# Editing a minibinder against a DUF2116 family Zn-ribbon protein

The target was a DUF2116 family Zn-ribbon domain-containing protein from Campylobacterota.

Target sequence: MSNCPYCGKKIPMNKAFCSKSCKENYFQMVAIQIPQPFLKRIFIFCTLEQREIEIENFAKRHGWEHELVKKKINDYAIKFGYEE

Starting binder sequence: SSSEEDKIAKVFIIIFDALQSLQEIVSDKDDVKETAKTILDNLDKILKENPDLKKYIDEVAKAVKDIAKIPGITAKELLNKITTEAYKIKKAAS

Here is the predicted structure of the unmutated complex.
Amino acid sequence: MSNCPYCGKKIPMNKAFCSKSCKENYFQMVAIQIPQPFLKRIFIFCTLEQREIEIENFAKRHGWEHELVKKKINDYAIKFGYEE
Amino acid sequence: SSSEEDKIAKVFIIIFDALQSLQEIVSDKDDVKETAKTILDNLDKILKENPDLKKYIDEVAKAVKDIAKIPGITAKELLNKITTEAYKIKKAAS
Repeated sequence: MSNCPYCGKKIPMNKAFCSKSCKENYFQMVAIQIPQPFLKRIFIFCTLEQREIEIENFAKRHGWEHELVKKKINDYAIKFGYEE
Repeated sequence: SSSEEDKIAKVFIIIFDALQSLQEIVSDKDDVKETAKTILDNLDKILKENPDLKKYIDEVAKAVKDIAKIPGITAKELLNKITTEAYKIKKAAS
């Protein structure tokens, strides 16, 4: 058994992802690039409401899917300890 | 849906994991040529374990070499551009 790289569910060793949706989302998400200064600014200097607006504007500015940008930012927040 | 598609996806997951690991530790002070060499060494190891995917691994390796020649490129920019090209190669393979 291995874990789906996008959602973390257990999957057979001969599979790469648990679903086509997870596969598509994973490869789109790896292309999203979150600058460290942006990540730091939105967690240190923004309220929760301001942070949501900043994330939405960032995704729109770059043409990236909003939910994927949000997931990648949240994953980085946990990894780097910005979670409140 | 096929065994081949799963093999291709798994190889690209490995490539992206290696690129992401480097992106997390590389700075603008790091040498571009050494960073490119590290990526190429990783691709060579992946190729040895996956010789039937040589076409895709070679395309990524070519992108690494071409991008490393860009005048003034930093190690961070190198990794960002390689990640983008690897995504395009994976998408074309699907």

All structures and binding changes described here were computed predictions, not measurements.

## Candidate 1

Asp6Val, Lys10Ile and Glu24Gln were made together in the binder's first helix. Asp6 had formed a salt bridge with target Lys15, Glu24 had formed one with target Lys79, and Asp6 and Lys10 had hydrogen-bonded to the backbone of target Ala16 and Met13, respectively.

In the model, these edits appeared to leave the binder far worse at binding. No reliable pose emerged. Lost charge pairing was a plausible cause, although no single edit could be blamed.

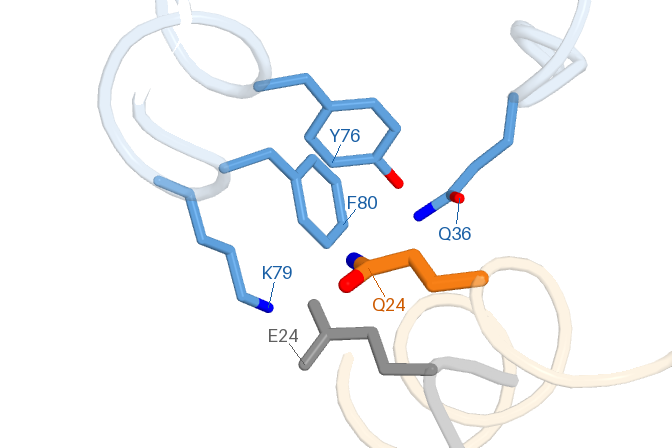
Glu24Gln near target Gln36, Tyr76, Lys79 and Phe80, with the old side chain in gray, the new one in orange and target residues in blue. The close-ups each come from a single predicted structure, whose polar contacts are dashed; the text follows the consensus of the predictions, so the two can differ.

## Candidate 2

The next edits were Asp6Trp, Lys10Val and Phe16Leu. Binder Asp6 and Lys10 had engaged the target loop from Met13 to Ala16, while Phe16 had rested against target Phe27 and Val30.

The binder ended up with much weaker predicted binding, and its placement was uncertain. Hydrophobic replacements probably suited the polar loop poorly, but the loss of the Phe16 ring could also have contributed.

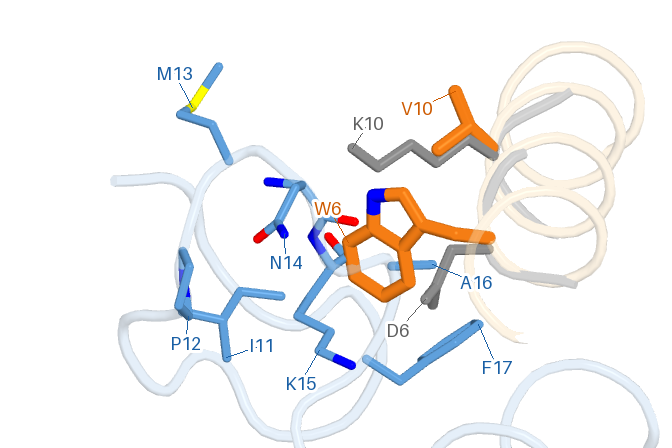
Asp6Trp and Lys10Val superimposed beside the target stretch from Ile11 to Phe17.

## Candidate 3

Phe16Met changed only the binder residue that lay against target Phe27 and Val30.

Once it was made, the binder was expected to grip far more loosely than the parent sequence, the best design so far. It could not be positioned with confidence. Methionine is hydrophobic but flexible, so the result suggested a need for a broad, rigid ring.

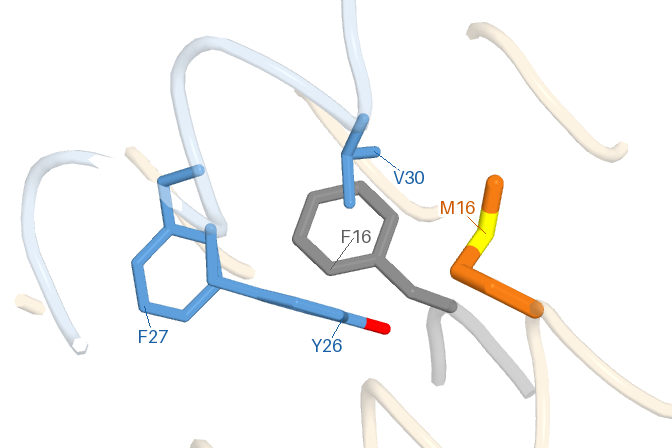
Phe16Met beside target Tyr26, Phe27 and Val30.

## Candidate 4

Phe16Val put a short, branched side chain at the same contact with target Phe27 and Val30.

With this edit, predicted binding came out much weaker than for the parent sequence. Again no dependable complex formed, probably because valine could not span the surface that phenylalanine had covered.

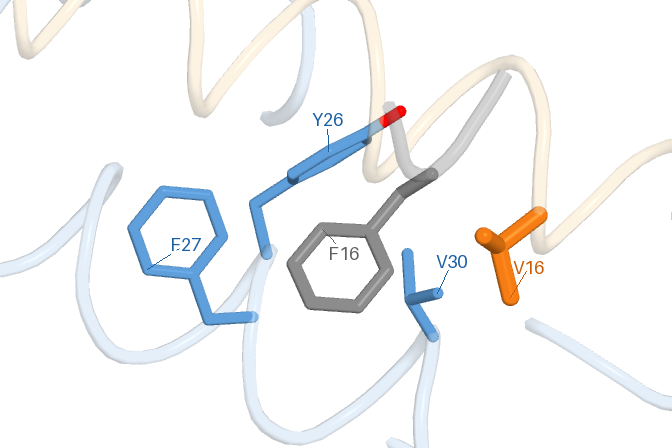
Phe16Val beside target Tyr26, Phe27 and Val30.

## Candidate 5

This candidate combined Asp6Glu, Phe12Gln and Thr83Ser. Binder Asp6 had paired with target Lys15, Phe12 had leaned on target Phe27, and Thr83, in the fourth helix, had grazed target Val30.

Under these edits, modelled affinity moved downward, and the pose was unreliable. Glutamate kept the charge but lengthened the side chain, while the other edits removed nonpolar surface. Either change might have mattered.

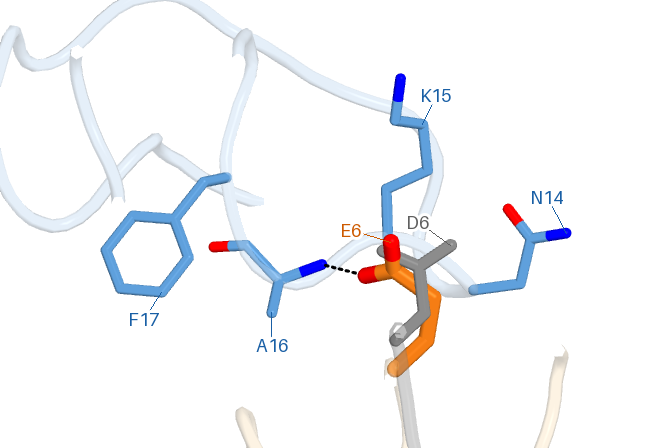
Asp6Glu beside target Asn14, Lys15, Ala16 and Phe17.

## Candidate 6

Ser2Asp altered the binder's N-terminal loop, where serine had made no persistent contact with the target.

The predicted outcome for target engagement was an improvement. Asp2 settled against target Asn14, and binder Glu5 gained a salt bridge to target Lys23. An extra acid may have suited this lysine-rich region. The candidate became the parent sequence.

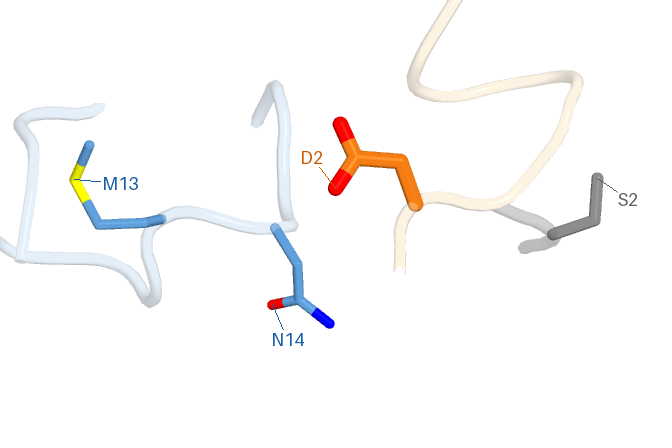
Ser2Asp superimposed beside target Met13 and Asn14.

## Candidate 7

Glu24Tyr replaced a binder acid that had formed a salt bridge with target Lys79 and touched target Phe80.

In the model, the edit appeared to make the binder worse at binding. Tyr24 hydrogen-bonded to the backbone of target Ile34 and contacted Gln36, Tyr76 and Phe80, while binder Ser21 hydrogen-bonded to target Lys79. However, the salt bridge at position 24 disappeared, as did that between binder Asp6 and target Lys15. The added contacts apparently did not repay the lost charge pairs.

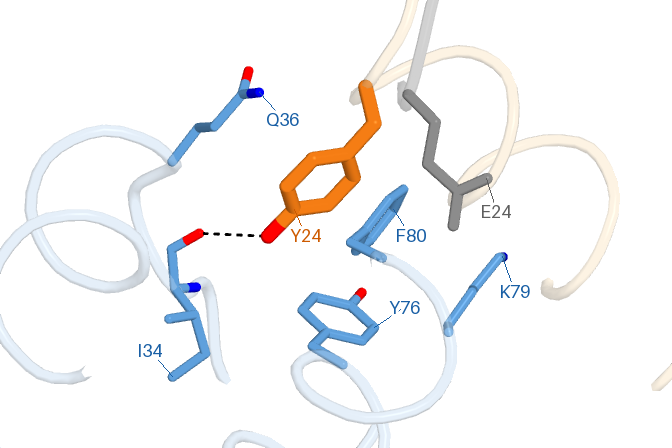
Glu24Tyr among target Ile34, Gln36, Tyr76, Lys79 and Phe80.

## Candidate 8

Tyr87Ile changed a residue in the binder's fourth helix that had lain against target Phe27 and Ala31.

The binder ended up binding better in the prediction. Ile87 contacted target Val30 and Ala31, a small nonpolar patch that perhaps suited a compact aliphatic side chain. Binder Gln20 gained a hydrogen bond to target Lys72 and Glu24 reached target Tyr76, although Asn80 lost its backbone hydrogen bond to target Gln33. The edit was carried forward.

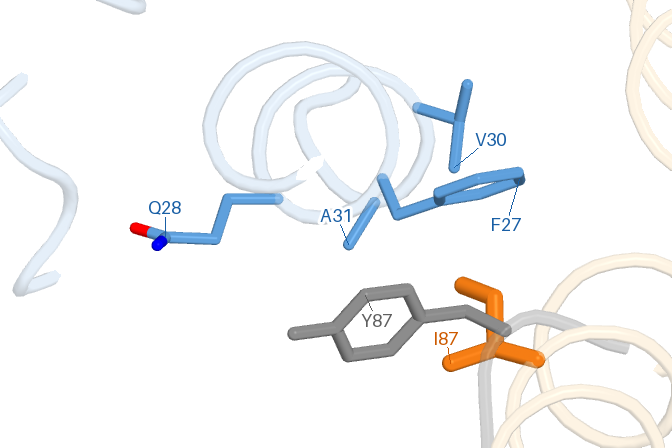
Tyr87Ile beside target Phe27, Gln28, Val30 and Ala31.

## Candidate 9

Phe16Val was applied to the new parent sequence, in which binder Phe16 still touched target Phe27 and Val30.

With valine in place, the binder was predicted to hold the target far more loosely. Val16 reached only Val30, and binder Gln20 lost its hydrogen bond to target Lys72. This supported the inference that ring contact with Phe27 helped seat the first helix.

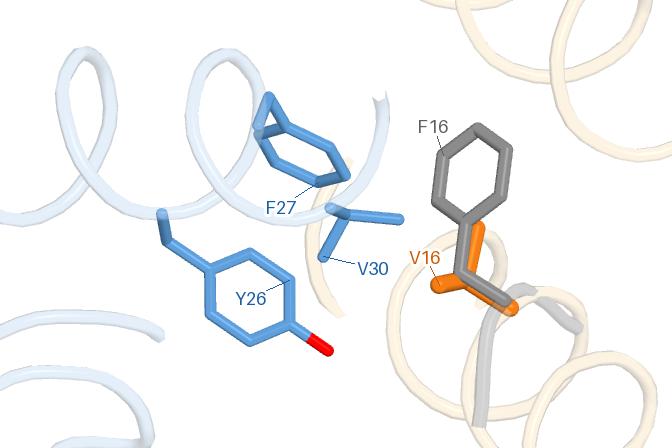
Phe16Val next to target Tyr26, Phe27 and Val30.

## Candidate 10

Gln23Glu added a negative charge to the binder's first helix, at a position without a lasting target contact.

Computed binding came out weaker than for the parent sequence. Glu23 only brushed target Tyr76 and found no salt bridge. An unpaired charge at the interface edge may have been costly, but the contacts offered no firm explanation.

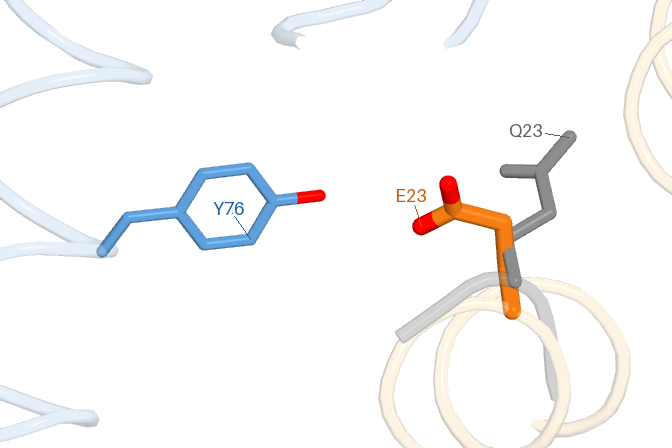
Gln23Glu near target Tyr76.

## Candidate 11

Asn80Pro changed a residue in the binder's fourth helix that by now made only glancing contact with target Gln33.

Under this edit, predicted affinity hardly moved. Pro80 touched Gln33 just as lightly, and binder Gln23 gained a hydrogen bond to it. Proline often disturbs helices but seemed tolerated here. The parent sequence was retained.

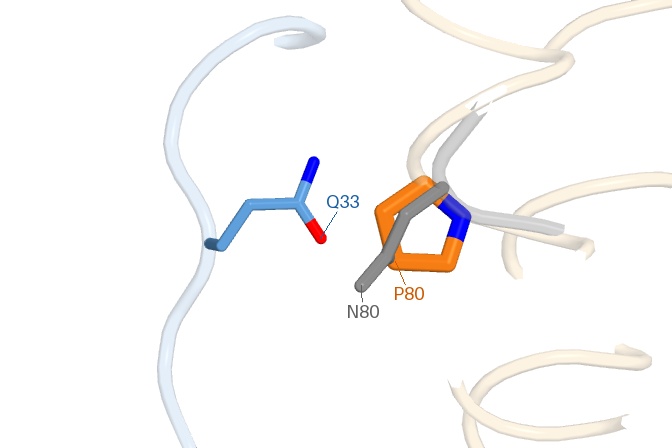
Asn80Pro near target Gln33.

## Candidate 12

Ala9Val, Phe16Leu and Gln20Trp were combined in the binder's first helix. Ala9 had skimmed target Ala16, Phe17 and Phe27, Phe16 had covered Phe27 and Val30, and Gln20 had hydrogen-bonded to target Lys72 and Tyr76.

The modelled result for engagement was a large loss, with no trustworthy pose. Removing the Phe16 ring might have sufficed, given the earlier single edits, but crowding by valine or tryptophan could not be excluded.

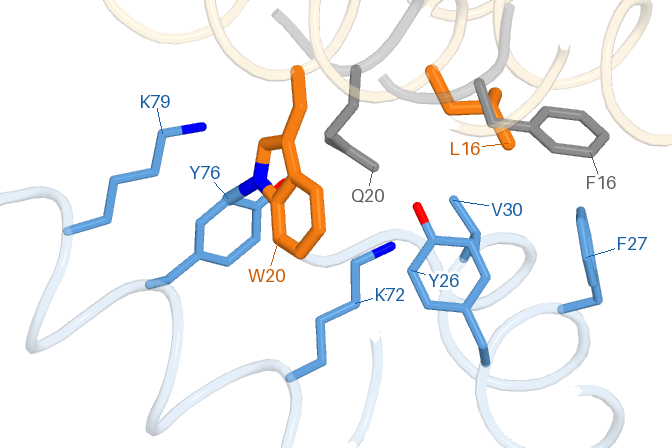
Gln20Trp and Phe16Leu with target Tyr26, Phe27, Val30, Lys72, Tyr76 and Lys79.

## Candidate 13

This candidate carried Gln20Glu, Asn80Pro and Ile87Leu. Binder Gln20 had hydrogen-bonded to target Lys72 and Tyr76, Asn80 had grazed target Gln33, and Ile87 had contacted target Val30 and Ala31.

In the model, the combination appeared to leave the binder better at binding. Glu20 lay against target Tyr76 and Phe80 and, along with binder Asp17, formed a salt bridge to target Lys79. Binder Glu24 gave up that lysine and hydrogen-bonded to target Tyr82, while binder Lys76 hydrogen-bonded to target Gln36. Leu87 reached target Phe27 as well as Val30 and Ala31, although binder Phe12 lost contact with Phe27. Pro80 remained peripheral.

Rearranged charge pairing and fuller nonpolar packing were both plausible reasons, and neither was tested alone. All three edits entered the parent sequence.

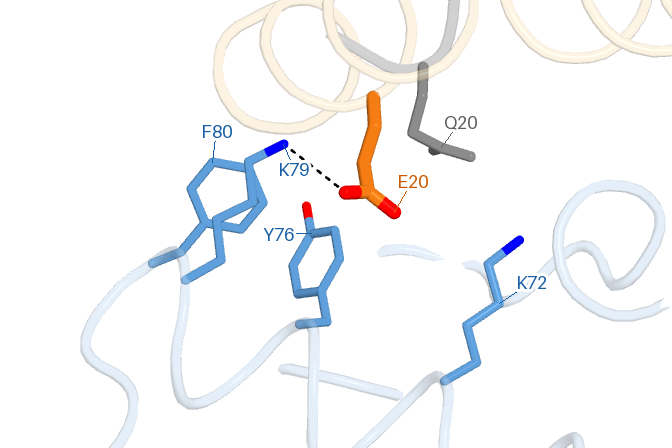
Gln20Glu among target Lys72, Tyr76, Lys79 and Phe80.

## Candidate 14

Glu20Pro, Glu24Lys and Leu87Tyr came next. Binder Glu20 had paired with target Lys79, Glu24 had hydrogen-bonded to target Gln36, Tyr76 and Tyr82, and Leu87 had covered target Phe27, Val30 and Ala31.

The binder ended up with far poorer predicted binding and no well-defined pose. Proline may have distorted the first helix, lysine may have been repelled by target Lys79, and tyrosine restored a previously less favorable residue. Their effects could not be separated.

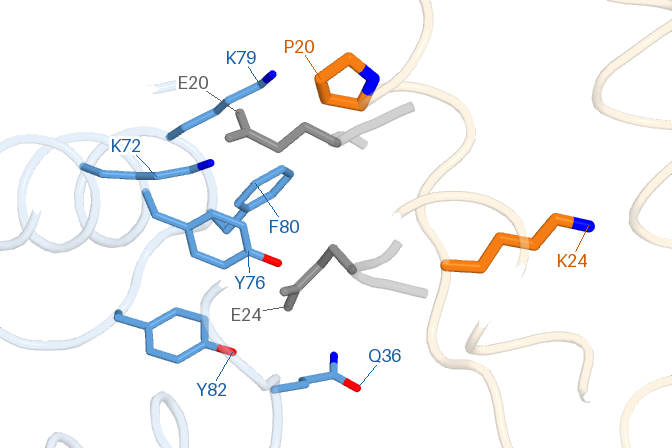
Glu24Lys and Glu20Pro superimposed near target Gln36, Lys72, Tyr76, Lys79, Phe80 and Tyr82.

## Candidate 15

Phe16Val was made in the updated parent sequence, where binder Phe16 continued to contact target Phe27 and Val30.

After the edit, the binder was expected to grip more loosely. Val16 kept only Val30. Binder Ile13 lost target Pro5, and Asp17 lost its salt bridge to target Lys79. Meanwhile, binder Phe12 returned to target Phe27 and Glu20 paired with target Lys72, which may explain why the penalty was milder than before.

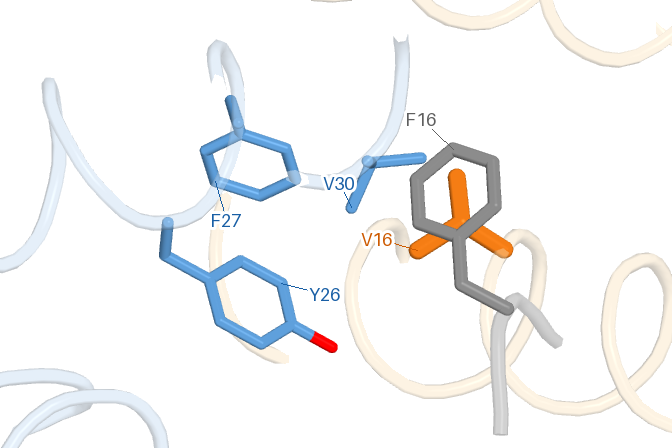
Phe16Val alongside target Tyr26, Phe27 and Val30.

## Candidate 16

Thr35Val removed a hydroxyl from the binder's second helix, at a position with no regular target contact.

With this edit, modelled binding came out weaker than for the parent sequence. Val35 also stayed clear of the target, yet binder Asp17 and Glu20 lost their salt bridges to target Lys79, while Glu20 and Gln23 gained hydrogen bonds to target Tyr76 and Gln33, respectively. The effect was presumably indirect, and local contacts did not explain it.

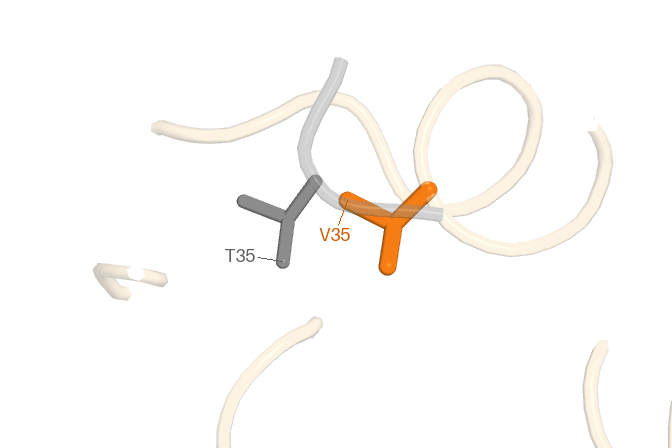
Thr35Val, with no target residue close enough to be drawn.

## Candidate 17

Leu87Ala shortened the binder side chain that had covered target Phe27, Val30 and Ala31.

Under this edit, predicted affinity fell sharply. Ala87 made only faint contact with Ala31. Binder Ala9 and Phe12 moved against target Phe27, but Asp17 and Glu20 lost their salt bridges to target Lys79. Leucine had probably both filled the nonpolar patch and steadied the binder's orientation.

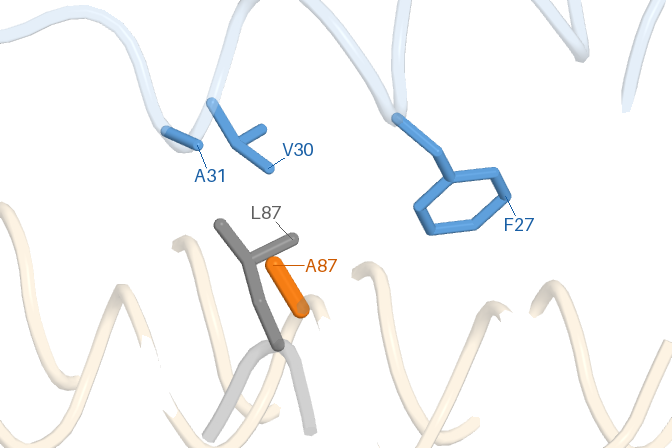
Leu87Ala beside target Phe27, Val30 and Ala31.

## The resulting design

Candidate 13 was the best overall. It differed from the start by Ser2Asp, Gln20Glu, Asn80Pro and Tyr87Leu, and it was predicted to bind far better, with a confidently modelled interface.

Final binder sequence: SDSEEDKIAKVFIIIFDALESLQEIVSDKDDVKETAKTILDNLDKILKENPDLKKYIDEVAKAVKDIAKIPGITAKELLPKITTEALKIKKAAS

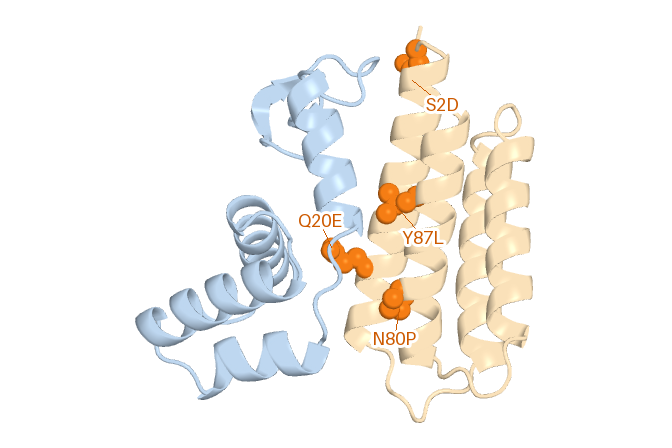
The final complex, with the target in pale blue, the binder in pale orange and side chains that differ from the start as orange spheres.

## What the predictions favored

The predictions favored a hydrophobic center over target Phe27, Val30 and Ala31. Binder position 16 did best with phenylalanine, and position 87 with a medium aliphatic side chain, leucine in the best design. Binder Ile13, which was never varied, extended this center to target Pro5, Phe17 and Tyr26.

On the flanks, the predictions favored polar and mostly acidic residues. At one end, binder Asp2, Asp6 and Lys10 met the target loop from Met13 to Ala16, and Glu5 paired with target Lys23. At the other, binder Asp17 and Glu20 paired with target Lys79, while Glu24 hydrogen-bonded to target Gln36, Tyr76 and Tyr82.

The edits to avoid were those that removed the Phe16 ring, cut position 87 back to alanine or exchanged Glu24 for tyrosine. Replacing Asp6, Lys10 or Glu20 also fared poorly, though only in combination with other edits. Neither an unpaired acid at binder position 23 nor valine at the distant position 35 was favored.